The starting design is a 79-residue helical minibinder that rests its third and fourth helices against the lectin domain of mouse C-type lectin domain family 5 member A, mostly on loops.

Target sequence: HQGKCFFFSFSESPWKDSMDYCATQGSTLAIVNTPEKLKYLQDIAGIENYFIGLVRQPGEKKWRWINNSVFNGNVTNQDQNFDCVTIGLTKTYDAASCEVSYRWICE

Starting binder: LLHEFEEASRRLYERDPQRLLEIAARHTSNPNLRKALEVALARGDERAREAFLRQLRHAFLELPESGRRAFFEDVARAA

Predicted structure:
């Protein structure tokens, strides 16, 4: 899409497979580092949740974008086993299991 | 077990979707479920209903095995 570099999947996959898919397209999972970008993507996402490129290492509390920058905002729905993040319905960054299949966004 | 859970959830949704939400709230703190149900009831279309049921499936699968069985049993009993 001209001027837009986002792909919203129609299928679901675990986080790693989603990242691998993006890589096959020469892209990565979306880095959603501004409120404006978050709103833009959530308006398109509608009522579905999509993996983005925000993760943490098991046992760590700090969330990092896949470009290694640190995320200092709030991640909701945290659990010791939720090391991935989705965005969508609630206008928040929602912690999620990396092993459960969700739709995803590439950029 | 997922298939059985989804079938029971669809049956209960048709009868009493608010009870399905109340049961889910005992097993998961997933923040999307309440909002997704609000949207599904307000819109009344199949797309919004299916989105709620997908959110419910995500919450179910994020539980450990013993939690999944307990959640299923509560839904099946109510269905």
């Amino acid at each position: 899409h001209q001027g837009k570099c986002f792909f919203f999947s129609f299928s679901e996959s675990p986080w790693k497979d989603s990242m691998d898919y993006c890589a096959t397209q020469g892209s990565t999972l979306a880095i959603v580092n501004t409120p404006e970008k978050l709103k833009y993507l959530q308006d398109i996402a509608g009522i579905e949740n999509y993996f983005i490129g925000l993760v943490r290492q098991p046992g760590e509390k700090k969330w990092r974008w896949i470009n290694n920058s640190v995320f200092n905002g709030n991640v909701t729905n945290q659990d010791q086993n939720f090391d991935c993040v989705t965005i969508g319905l609630t206008k928040t960054y929602d912690a999620a299991s990396c092993e459960v299949s969700y739709r995803w966004i590439c950029e | 077990l997922l298939h059985e859970f989804e079938e029971a959830s669809r049956r209960l949704y048709e009868r009493d979707p608010q009870r399905l939400l109340e049961i889910a709230a005992r097993h998961t703190s997933n923040p999307n479920l309440r909002k997704a149900l609000e949207v599904a009831l307000a819109r009344g279309d199949e797309r919004a209903r299916e989105a709620f049921l997908r959110q419910l499936r995500h919450a179910f699968l994020e539980l450990p095995e013993s939690g999944r069985r307990a959640f299923f049993e509560d839904v099946a009993r109510a269905a």

All structures and binding effects here are computed rather than measured, so they may be mistaken.

On binder helix 4, Arg54 and Arg57 form salt bridges with target Glu48 and Glu12, respectively, and Gln55 hydrogen-bonds to target Asn49. Binder His58 and Glu62 both meet target Tyr102. On helix 3, Asn32 hydrogen-bonds to target Thr90 and Asp94. Each mutant is compared with the baseline, the best binder so far.

## Mutant 1: K35G, H58D

The way I see it, K35G with H58D is a large loss for predicted binding. In the baseline, Lys35 leans on target Leu89, while His58 lies against target Tyr102 and hydrogen-bonds to Glu12 and the Ser101 backbone. The mutant cannot be placed reliably. Aspartate may repel Glu12, and glycine may loosen helix 3.

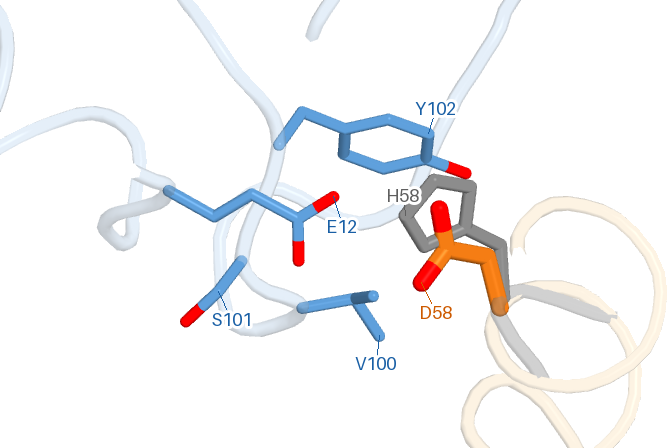
H58D, overlaid on the baseline pose near target Glu12, Ser101 and Tyr102, with the old side chain gray, the new orange and target residues blue. Throughout, dashed lines are the polar contacts of just the one model drawn; the discussion ignores those that don't recur across predictions.

## Mutant 2: P31D, R57D, H58K, E62Q

Here P31D, R57D, H58K and E62Q are evaluated, and the result is a looser predicted binder. Its pose is uncertain. Reversing the charge of binder Arg57 plausibly turns attraction to target Glu12 into repulsion, but the other mutations also replace contacting residues.

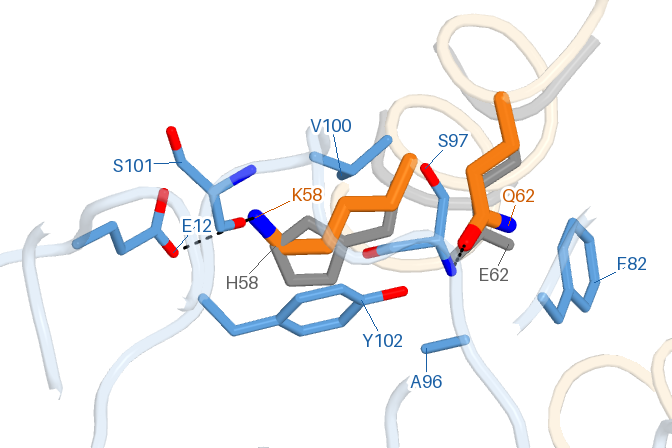
E62Q and H58K near target Glu12, Phe82, Ser97 and Tyr102.

## Mutant 3: N30D, V39M, Q55I, E62R

The combination of N30D, V39M, Q55I and E62R seems to hurt predicted binding badly. No dependable pose emerges. Isoleucine cannot reproduce the side-chain hydrogen bond to target Asn49. Arginine may fit poorly where binder Glu62 nestles against target Phe82, Ser97 and Val100, hydrogen-bonding to Tyr102 and the Ser97 backbone.

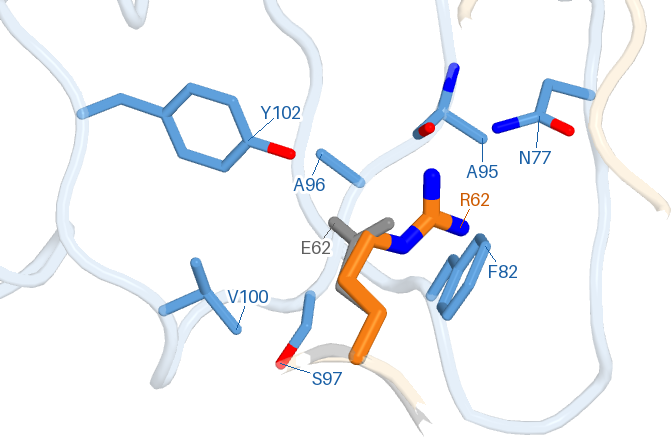
E62R, overlaid on the baseline pose near target Phe82, Ser97, Val100 and Tyr102.

## Mutant 4: N32H, R43Y

Assuming the binder acquires N32H and R43Y, the complex is expected to be less stable. The new geometry is unclear. A histidine ring may miss the hydrogen bonds that binder Asn32 makes to target Thr90 and Asp94. Binder Arg43 only grazes target Ile47, though its replacement could also matter.

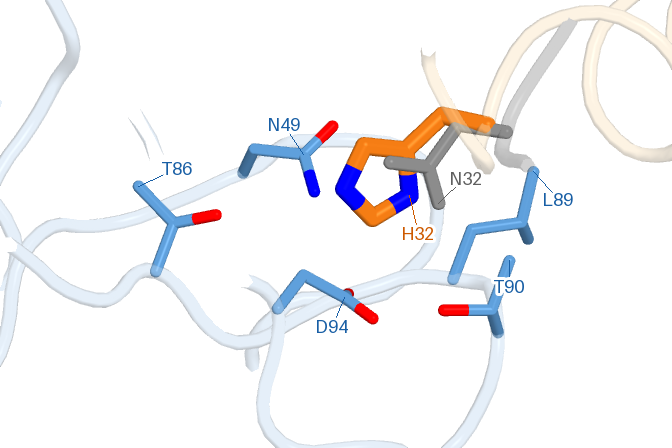
N32H near target Asn49, Thr90 and Asp94.

## Mutant 5: A48M, L61F

With A48M and L61F, modelled binding drops. In the baseline, Ala48 brushes target Ile47 and Leu61 rests on target Val100. Both replacements are larger, so crowding is possible, but there is no trustworthy pose to confirm it.

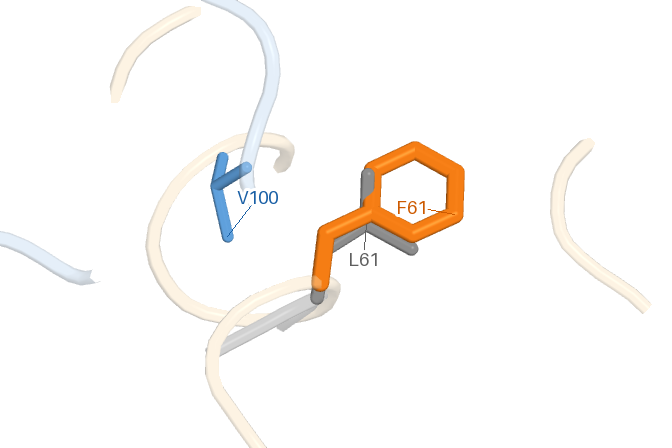
L61F beside target Val100.

## Mutant 6: L33K, L61A

As I read it, L33K with L61A is a gain for predicted binding. Binder Leu33 has no lasting target contact, whereas lysine's long chain carries an amino group that hydrogen-bonds to target Tyr102. The smaller Ala61 still meets target Val100.

Nearby, binder Asn30 engages target Asn77 and Asp94, and binder Asn32 bonds to target Thr76, while binder Pro31 and Lys35 lose their packing. The lysine bond is an appealing explanation, but neither mutation is tested alone. Both enter the baseline.

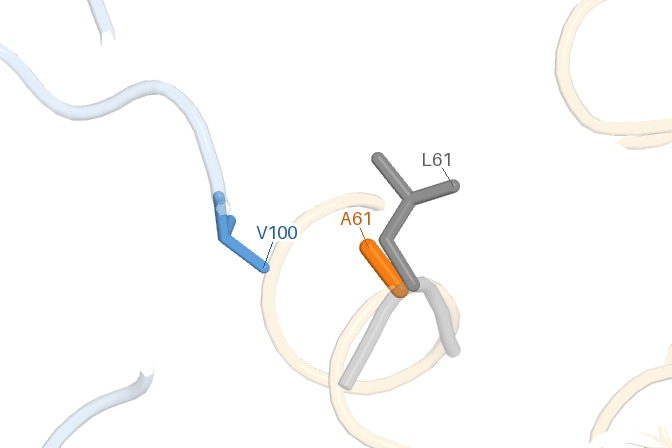
L61A beside target Val100.

## Mutant 7: Q18R, L20A

The pair under evaluation is Q18R and L20A, and the resulting binder is predicted to be tighter. Neither helix 2 position holds a target contact before or after. Binder Lys35 regains target Leu89, while binder Asn32 loses hydrogen bonds to target Thr76, Thr92 and Asp94. These shifts do not clearly explain the gain. Both mutations are kept.

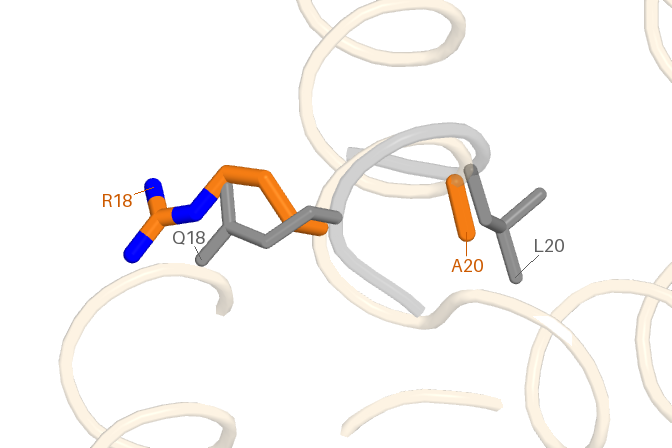
Q18R and L20A, with no target residue close enough to draw.

## Mutant 8: P31N

The P31N change seems to help predicted binding. Both residues merely skim target Thr90, so contacts offer no explanation. Replacing rigid proline might let the start of helix 3 settle differently. Asn31 joins the baseline.

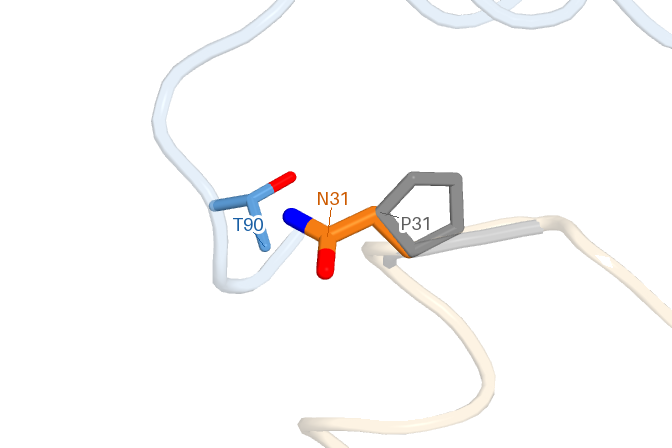
P31N beside target Thr90.

## Mutant 9: L37M, R43L, E65P, A79Q

If the binder acquires L37M, R43L, E65P and A79Q, the computed complex is more stable. Binder position 43 stays at the fringe of target Ile47, and the others make no consistent target contact. The cause is not evident at the interface. All four are carried forward.

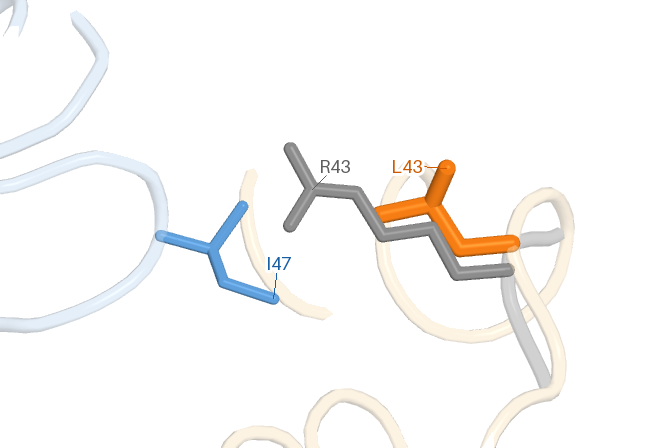
R43L beside target Ile47.

## Mutant 10: R57Q, H58W

On trying R57Q with H58W, modelled binding falls sharply. Gln57 gives up the salt bridge to target Glu12. Trp58 spreads over target Glu48, Asn49 and Tyr102 and keeps the Ser101 backbone bond, but loses histidine's bond to Glu12. Extra packing apparently cannot compensate for abandoning that carboxylate.

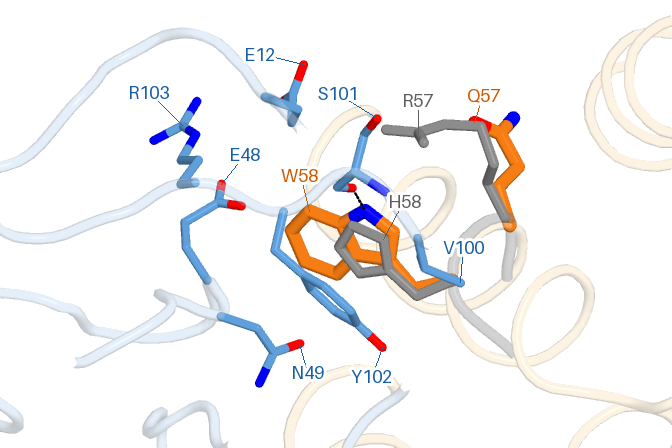
H58W and R57Q near target Glu12, Glu48, Asn49, Ser101 and Tyr102.

## Mutant 11: R57H

To my eye, R57H is a loss for predicted binding. Histidine, shorter and mostly neutral, loses the salt bridge to target Glu12, and binder Glu62 also stops packing against target Ser97. This single mutation suggests that arginine's reach and charge matter here.

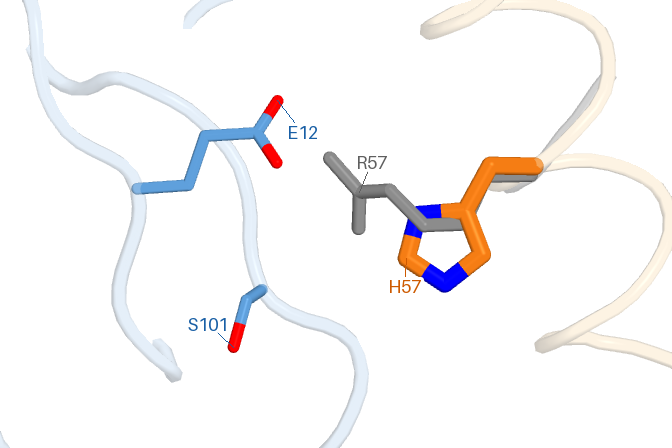
R57H near target Glu12 and Ser101.

## Mutant 12: E7Q

With E7Q under evaluation, the binder is predicted to be about as tight as the baseline. Neither side chain on helix 1 engages the target, which fits the indifference to charge. The mutation is not kept.

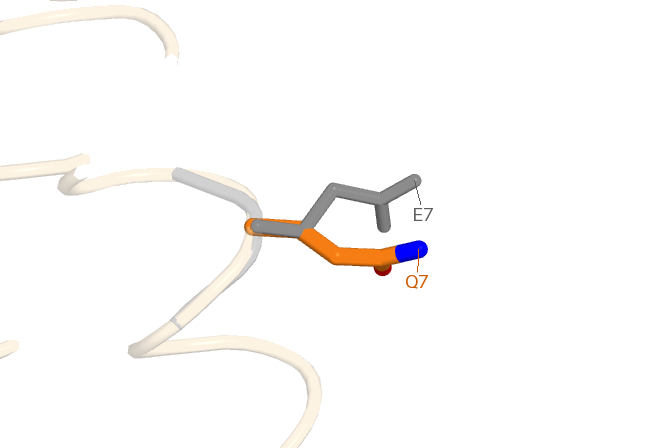
E7Q, with no target residue near enough to show.

## Mutant 13: V39K, Q55Y

The V39K and Q55Y changes seem to hurt predicted binding. Lys39 keeps valine's contact with target Ile47 and adds Leu89. Tyr55 retains a bond to the target's Ile47 backbone but trades the Asn49 hydrogen bond for packing. Binder Asn32 also loses its bond to Asn49, and binder Ala36 shifts from Ile47 to Leu89. Depriving the target's amide of polar partners may be the cost.

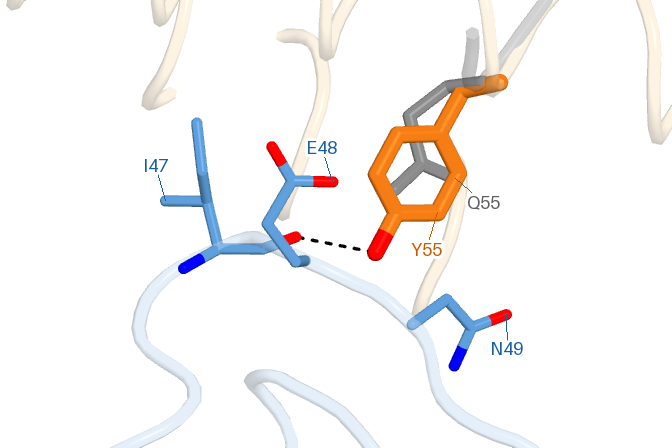
Q55Y near target Ile47, Glu48 and Asn49.

## Mutant 14: N32V, K33W, A51D, Q55Y

Assuming the binder takes on N32V, K33W, A51D and Q55Y, the complex is expected to be far less stable. Its arrangement is unresolved. The mutations replace hydrogen-bond partners of target Asn49, Thr90 and Tyr102, and put a charge where binder Ala51 meets hydrophobic target Ile47. Any of these could contribute.

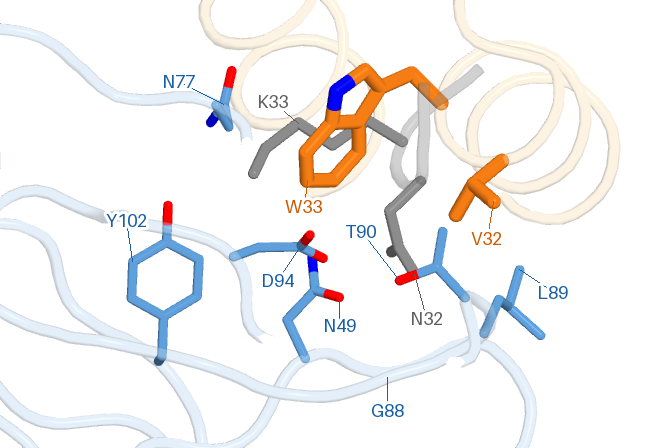
N32V and K33W near target Asn49, Thr90 and Tyr102.

## Mutant 15: E4R

With E4R, modelled binding holds roughly steady. This helix 1 position has no persistent target contact with either charge. The baseline is unchanged.

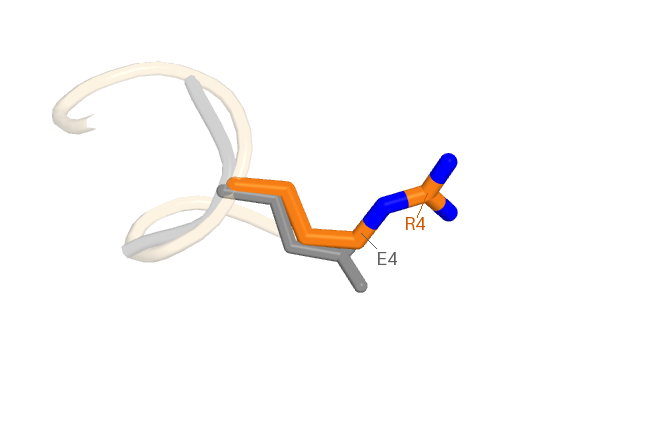
E4R, with no target residue within drawing range.

## Mutant 16: A36M

The way I see it, A36M is a large loss for predicted binding. Alanine on helix 3 sits against target Ile47, and methionine reaches Glu48, Asn49 and Leu89 as well. Binder Asn32 exchanges its Asn49 bond for backbone bonds to target Leu89 and Thr90, and binder Gln55 loses the Ile47 backbone. The longer side chain probably acts as a wedge, adding contacts while disturbing its neighbours.

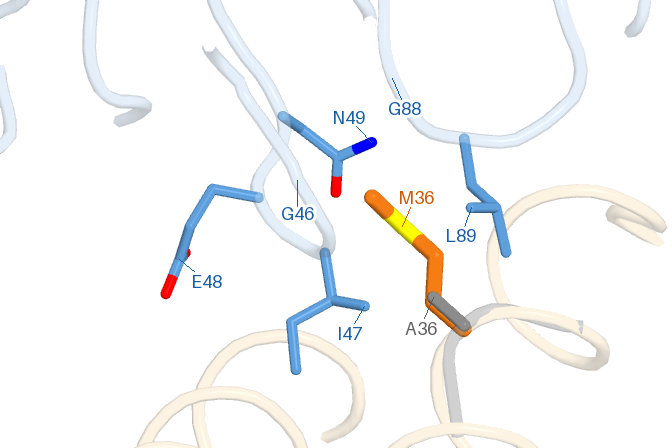
A36M among target Ile47, Glu48, Asn49 and Leu89.

## Mutant 17: K33L, H58R

Here K33L and H58R are evaluated, and the predicted binder is much looser than the baseline. Leu33 cannot hydrogen-bond to target Tyr102. Arg58 looks reasonable, forming a salt bridge with target Glu12 and retaining the Ser101 and Tyr102 contacts. However, binder Asn30, Asn32 and Ala36 lose target Asn77, Thr90 and Ile47, respectively, while binder Asn31 and Arg47 pick up Asn77 and Ile47. Helix 3 may be displaced, and either mutation could be responsible.

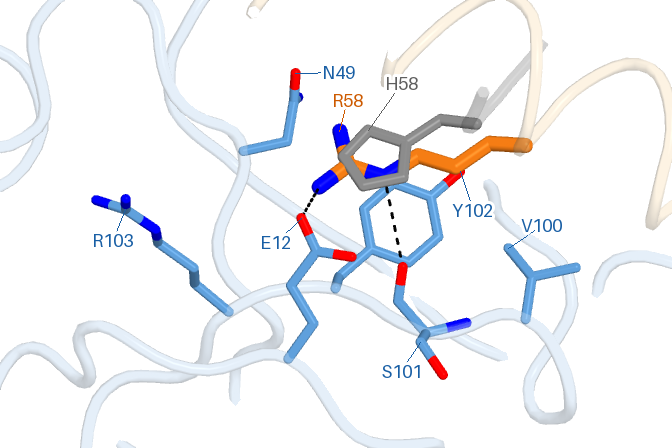
H58R near target Glu12, Val100, Ser101 and Tyr102.

## The resulting design and the target's preferences

The best design is mutant 9, which carries Q18R, L20A, P31N, L33K, L37M, R43L, L61A, E65P and A79Q. It is predicted to bind far better than the start, with a confidently modelled interface.

Final binder: LLHEFEEASRRLYERDPRRALEIAARHTSNNNKRKAMEVALALGDERAREAFLRQLRHAFAELPPSGRRAFFEDVARAQ

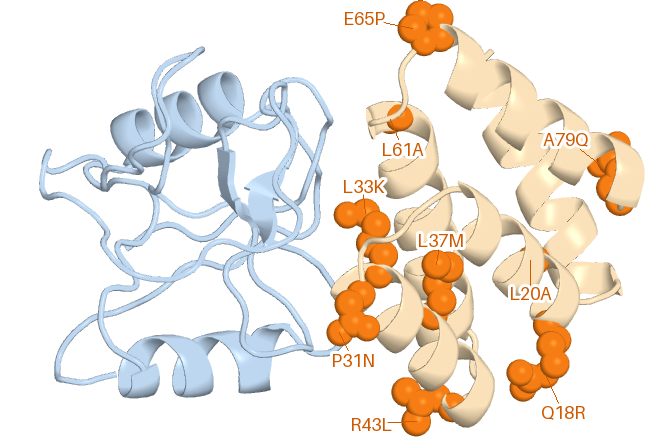
The final complex, with the target pale blue, the binder pale orange and side chains that differ from the start as orange spheres.

The predictions favor a polar set of anchors on binder helix 4: long, positive Arg57 and compact His58 for target Glu12, the Gln55 amide for target Asn49, and acidic Glu62 for target Ser97 and Tyr102. Binder Arg54 pairs with target Glu48, although it lies near the target's positive Arg103 and is never varied. On helix 3, they favor hydrogen-bonding side chains, with Asn32 facing target Asn49 and Thr90, and Lys33 facing target Tyr102. Of these anchors, only Arg57 is tested alone.

At hydrophobic contacts, the favored design uses small side chains: binder Ala36, Val39 and Ala51 around target Ile47, and binder Ala61 on target Val100. Positions with little or no contact can also improve predicted binding, for reasons that remain unclear. The predictions argue against bulk at binder position 36, and against giving up polar bonds to target Glu12 or Asn49 in return for more packing.